The target is an FCP1 homology domain-containing protein from Bacillota.

Target sequence: MHFYELMKKLTEDKKTIIYVDMDGVIASYDFGKPLDFKNKRPLTTNIKILSKLCNLKNVELHILSVCRFNNEVNEKNEWLNKYAPFFEKDKRTIIPKESYPHYSSKELKLNYLKSLKNDEQIIFIDDDNEVLRTVRNGLKDIILYQDSELID

Starting minibinder: QSEEEKKLEEILKKIFRAMIELHKAAHEAGDKKSMKTVIAMYREFYEKFPEVAEEVYEEVEREQ

All structures and outcomes here are computational predictions, and none has been tested experimentally.

With leucine in place of the binder's His27 and asparagine in place of Gln64, predicted binding falls far below that of the starting design, the first reference. His27 hydrogen-bonds to the backbone of target Ser99 and rests on Pro101, while Gln64 hydrogen-bonds to target Ser104 and Lys106. Leucine has no polar side chain and asparagine has less reach, so either could explain why the mutant finds no reliable pose.

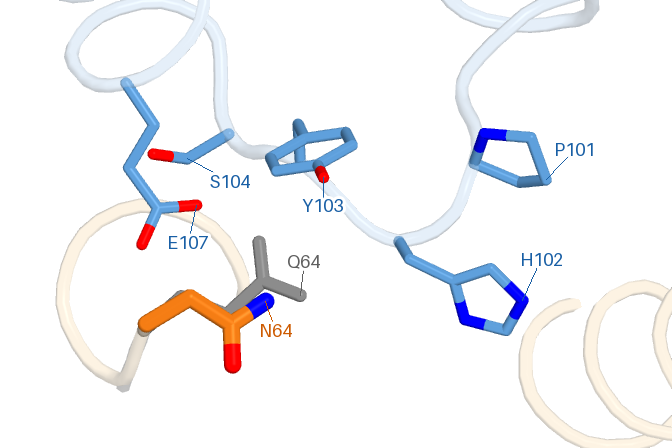
Asparagine (orange) in place of Gln64 (gray), with target residues including Tyr103 and Ser104 in blue. Throughout, dashed lines are the polar contacts of just the one model drawn; the text counts only contacts that most of the models share.

Here glutamine in place of Ile39 and arginine in place of Gln64 are examined. Predicted binding is greatly diminished, with no dependable placement. Ile39, in the binder's second helix, lies against target Phe69 and Glu98, and a polar amide may suit that aromatic ring poorly. Arginine also brings positive charge near target Lys106.

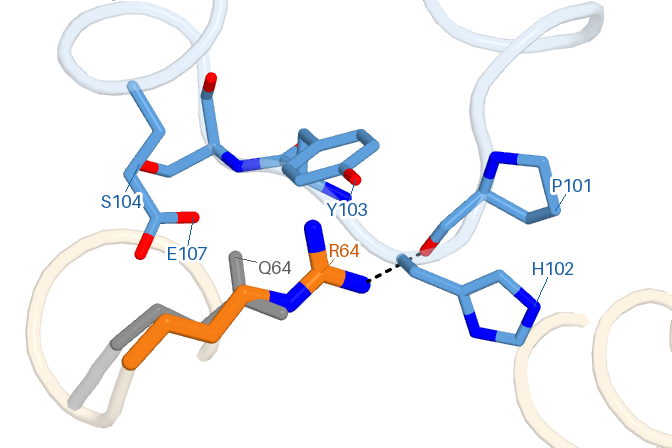
Arginine in place of Gln64, beside target Pro101 to Ser104 and Glu107.

If glutamate were put in place of Met35 and arginine in place of Tyr46, predicted binding would be badly compromised. The binder's Tyr46 sits among target Pro34, Leu35, Arg68 and Phe69 and hydrogen-bonds to Arg68. Arginine would set like charges together there, as would glutamate near target Glu98, which Met35 only grazes. No convincing complex forms.

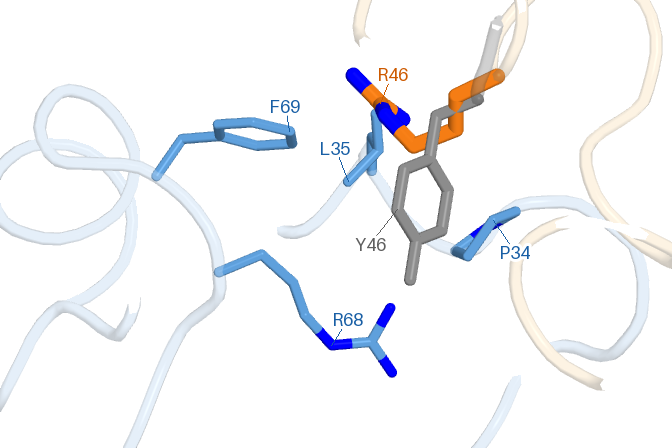
Arginine in place of Tyr46, overlaid on the reference pose with target Pro34, Leu35, Arg68 and Phe69.

Swapping in isoleucine in place of Glu51 and methionine in place of Gln64 is expected to make a stronger binder. Glu51 has no lasting contact, whereas isoleucine meets target Phe31. Methionine trades the glutamine's hydrogen bonds for packing against target Tyr103 and Ser104. The binder's Glu54 also reaches Phe31 and its Glu58 bonds to target Tyr29, although Pro50 leaves target Pro34. Added nonpolar contact with aromatic rings plausibly helps, and this mutant becomes the reference.

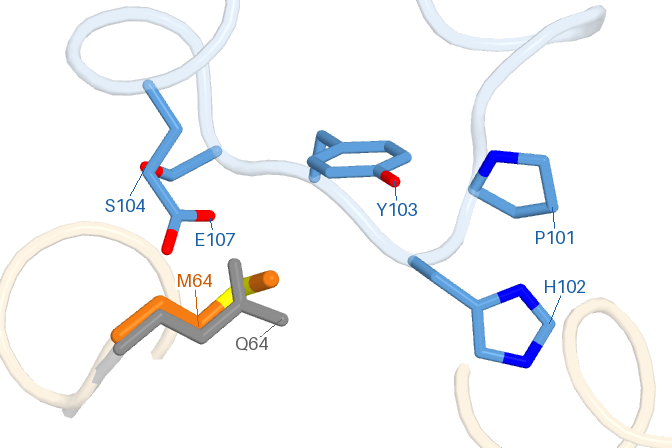
Methionine in place of Gln64, near target His102, Tyr103 and Ser104.

The mutant with valine in place of Ile51 and glutamine in place of Glu54 is predicted to bind far less strongly. The binder's Glu54 lies along target Phe31, Gly32 and Pro34 and forms a salt bridge with Arg68. Glutamine keeps the shape but removes the charge, a likely reason that no firm pose emerges, though valine also offers less surface to Phe31.

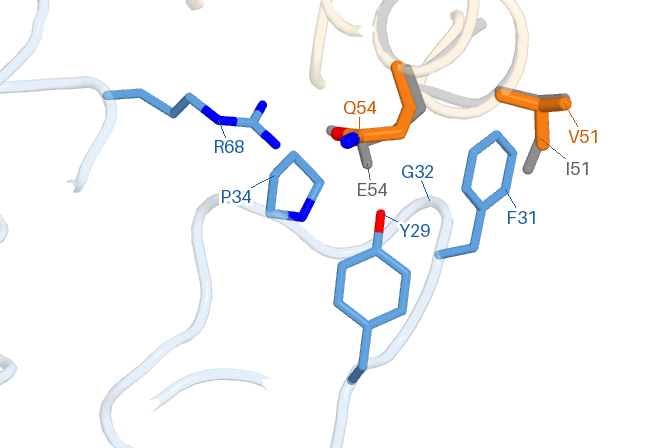
Valine in place of Ile51 and glutamine in place of Glu54, overlaid on the reference pose near target Phe31 and Arg68.

The outcome of serine in place of Glu28 and lysine in place of Arg43 is a predicted gain in binding. In the reference Glu28, on the first helix, only leans on target His102, while serine hydrogen-bonds to it. Lysine preserves the arginine's contact with target Phe69 and its bond to Asn71. The serine bond is the visible difference, but the replacements are not tested apart. Both carry forward into the new reference.

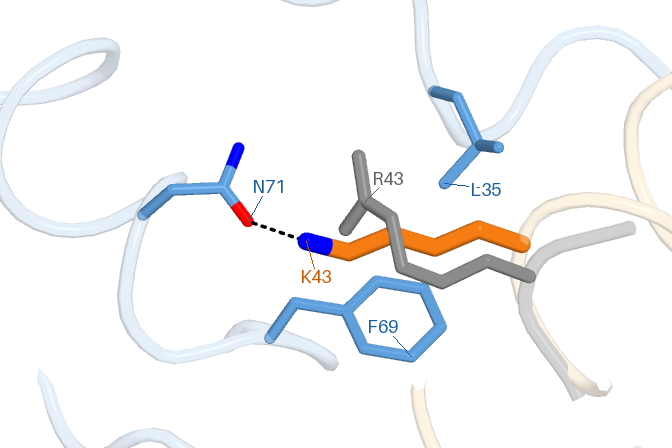
Lysine in place of Arg43, with target Leu35, Phe69 and Asn71.

After alanine in place of Ser28 and tryptophan in place of Ile39, computed binding is sharply reduced. Alanine gives up the bond to target His102. Tryptophan still contacts target Phe69 and even hydrogen-bonds to Glu98, but its bulk may shift the binder. The binder's His27 trades its bond to target Ser99 for one to His102, and its Tyr46 and Ile51 lose target Pro34 and Phe31, respectively.

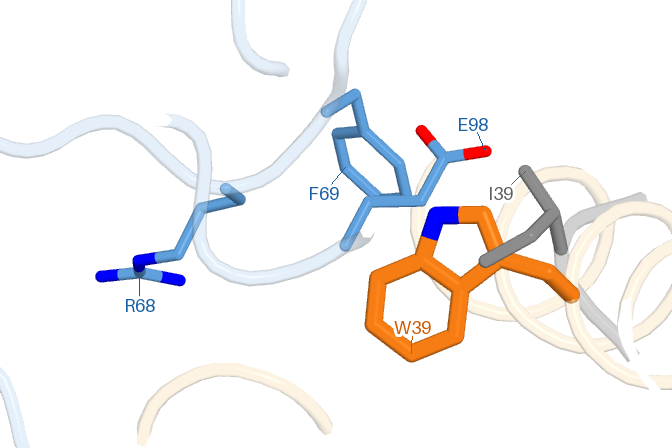
Tryptophan in place of Ile39, with target Arg68, Phe69 and Glu98.

Next, asparagine is examined in place of both Pro50 and Ile51. Predicted binding is essentially unaffected, and the reference stays. These third-helix residues touch target Gly32 and Phe31, and the asparagines make little or no contact. The binder's Glu58 also loses target Tyr29 and Phe31. The contacts do not explain the even result, which suggests that this edge is forgiving.

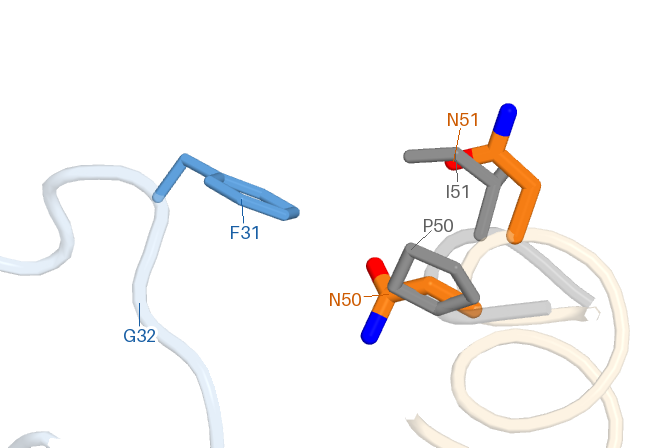
Asparagine in place of Pro50 and Ile51, beside target Phe31 and Gly32.

With glutamine in place of His23 and threonine in place of Glu58, modelled binding would be compromised. Glutamine keeps the histidine's contact with target Pro101 but loses both the packing and the backbone hydrogen bond at Glu98. Threonine appears too short to reach target Tyr29 and Phe31. The binder's Glu54 takes over the Tyr29 bond, but its Tyr57 lets go of target Ser105.

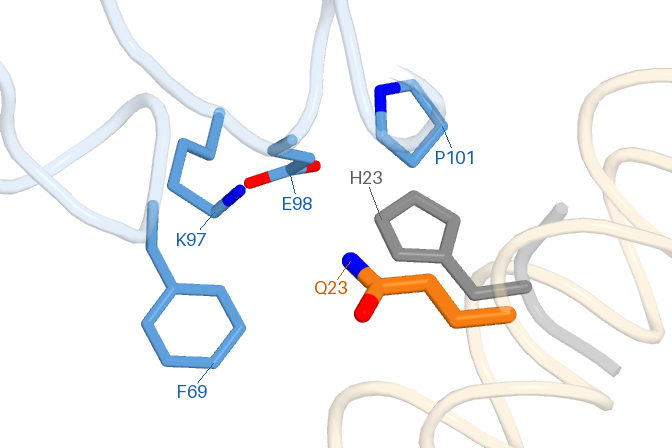
Glutamine in place of His23, near target Lys97, Glu98 and Pro101.

Swapping in glutamine in place of Tyr46 and valine in place of Pro50 leaves a much weaker predicted binder, without a settled pose. Glutamine can hydrogen-bond, but lacks the broad ring that covers target Pro34 and Leu35. Since position 50 has already accepted asparagine, the tyrosine is the likelier loss, although valine could disturb the start of the third helix.

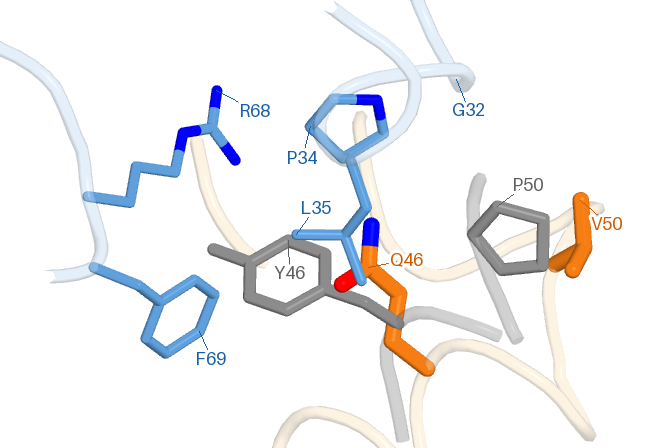
Glutamine in place of Tyr46 and valine in place of Pro50, overlaid on the reference pose near target Gly32, Pro34, Leu35 and Arg68.

The mutant with leucine in place of Lys24 and lysine in place of Glu55 is predicted to bind less strongly. Leucine still rests on target Pro101 and His102, but the backbone hydrogen bond to His102 disappears. Position 55 loses target Phe31, as do the binder's Ile51 and Glu58, while its Met64 gains target His102. The charge reversal may loosen the third helix from the Phe31 loop.

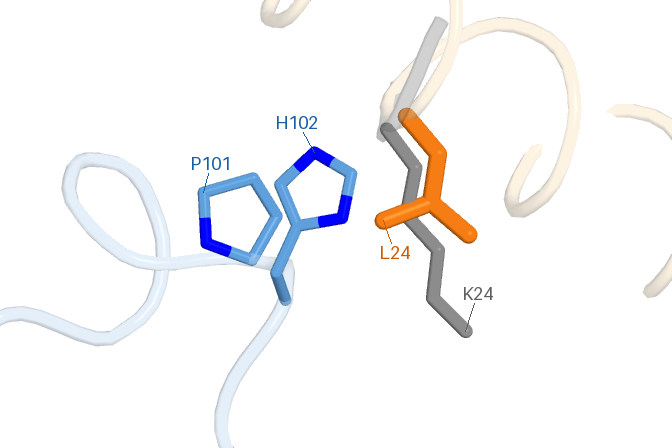
Leucine in place of Lys24, against target Pro101 and His102.

The outcome of tyrosine in place of Ile20 and aspartate in place of Glu54 is a gain in modelled binding. Position 20 has no stable target contact either way. Aspartate leaves target Pro34 but keeps the Arg68 salt bridge and adds a hydrogen bond to the Gly32 backbone, so the shorter acid may fit this loop more closely. The hydrogen bond to Arg68 passes from the binder's Tyr46 to its Tyr42, and Tyr46 leaves target Phe69. The binder's Pro50 gains target Lys33, and its Ile51 moves from target Phe31 to Gly32. This mutant is now the reference.

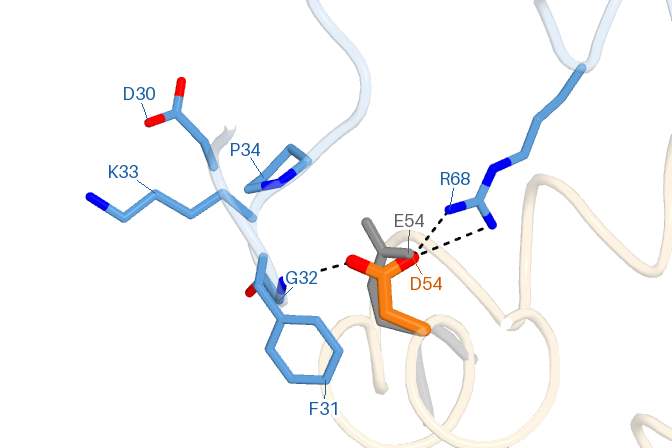
Aspartate in place of Glu54, with target Asp30 to Pro34 and Arg68.

After valine in place of both Ile15 and Ile39, predicted binding is about unchanged, and neither replacement is kept. Position 15 makes no regular contact with the target. Valine at 39 touches target Phe69 and Glu98 as isoleucine does, suggesting that a compact, branched hydrophobic side chain is enough.

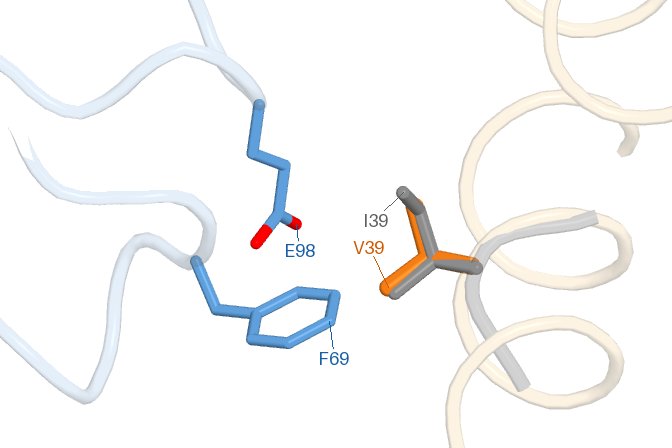
Valine in place of Ile39, with target Phe69 and Glu98.

Here aspartate in place of Ile39 and methionine in place of Glu58 are examined. Predicted binding is severely diminished, and no credible pose remains. Aspartate would put an acid against target Phe69 and beside the acidic Glu98. Methionine cannot reproduce the glutamate's bond to target Tyr29, but that bond has been lost before at little cost, which points toward position 39.

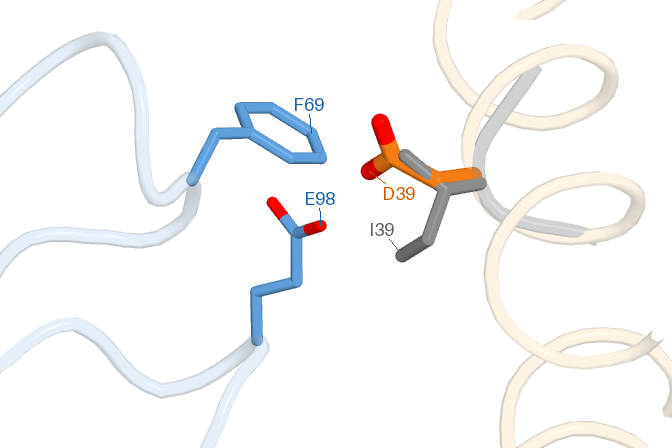
Aspartate in place of Ile39, overlaid on the reference pose with target Phe69 and Glu98.

If valine stood in place of Ile51 and arginine in place of Glu61, computed binding would be heavily compromised. The binder's Glu61 forms a salt bridge with target Lys97, lies against Ser104 and hydrogen-bonds to Ser105 and Lys106. Reversing its charge could well explain the lack of a trustworthy pose. However, valine at 51, where isoleucine touches target Gly32, has now featured in two such mutants and cannot be cleared.

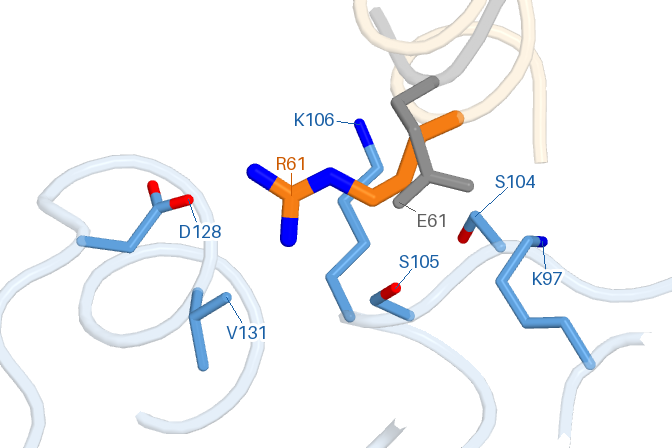
Arginine in place of Glu61, overlaid on the reference pose near target Lys97, Ser104, Ser105 and Lys106.

Swapping in histidine in place of Ile39 and valine in place of Tyr46 is expected to give a far weaker binder. Histidine brings a polar ring to target Phe69. Valine can neither span target Pro34, Leu35 and Arg68 nor make the bond that Tyr46 now forms with the target's Lys33 backbone. Either change could leave the complex so poorly defined.

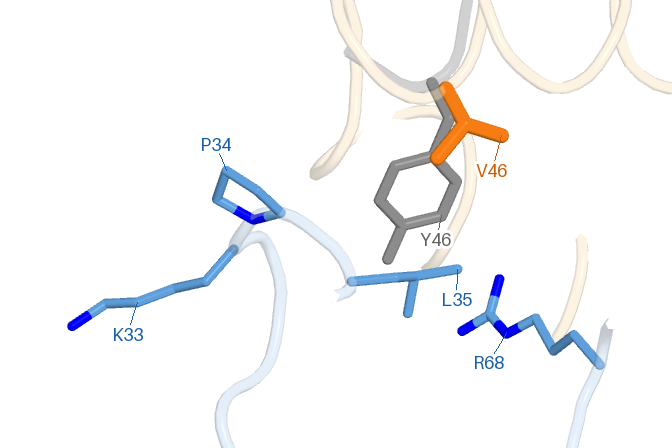
Valine in place of Tyr46, overlaid on the reference pose with target Lys33, Pro34, Leu35 and Arg68.

The mutant with arginine in place of Lys24 and glutamine in place of Asp54 is expected to bind much less strongly. Arginine retains the lysine's charge beside target Pro101 and His102, though it is bulkier. Glutamine again removes the acid that pairs with target Arg68, and again no reliable pose is found, making that salt bridge the leading suspect.

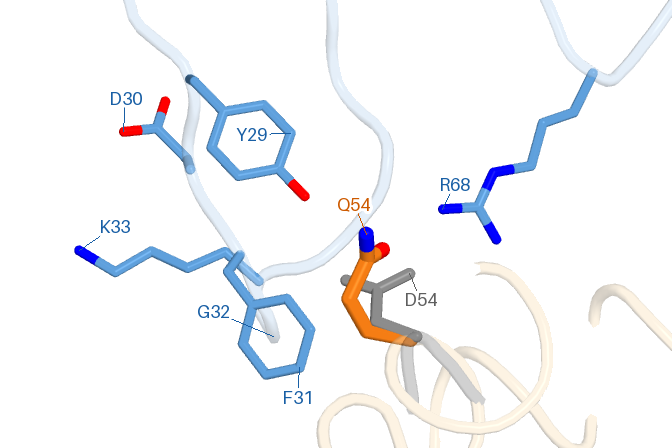
Glutamine in place of Asp54, overlaid on the reference pose near target Phe31, Gly32 and Arg68.

The best design carries Tyr20, Ser28, Lys43, Ile51, Asp54 and Met64. It has a confidently modelled interface and is predicted to bind far better than the start.

Final sequence: QSEEEKKLEEILKKIFRAMYELHKAAHSAGDKKSMKTVIAMYKEFYEKFPIVADEVYEEVEREM

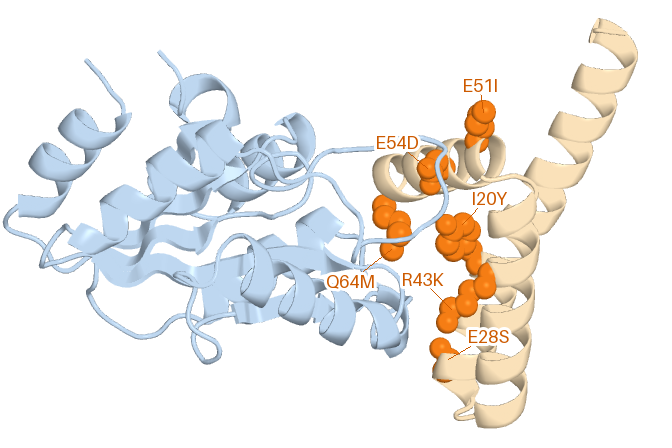
The final complex, with the target pale blue, the binder pale orange and side chains that differ from the start as orange spheres.

Every replacement was tested in a pair, so individual preferences are inferred. The predictions favor acids at binder positions 54 and 61, facing target Arg68 and Lys97, with aspartate at 54 also reaching the Gly32 backbone. They favor tyrosine at 46 over target Pro34 and Leu35, and isoleucine or valine at 39 against target Phe69, flanked by the binder's Tyr42 and Lys43. On the first helix, they support His23, Lys24, His27 and Ser28 for hydrogen bonding and packing along target Glu98 to His102. The binder's Tyr57 and Met64 extend the contact to target Ser105 and Tyr103, respectively, while its Glu55 and Glu58 line target Phe31. Positions 50 and 51 tolerate asparagine.

The predictions argue against neutralizing position 54, reversing the charge at 61, removing the ring at 46, or putting a polar, charged or bulky side chain at 39.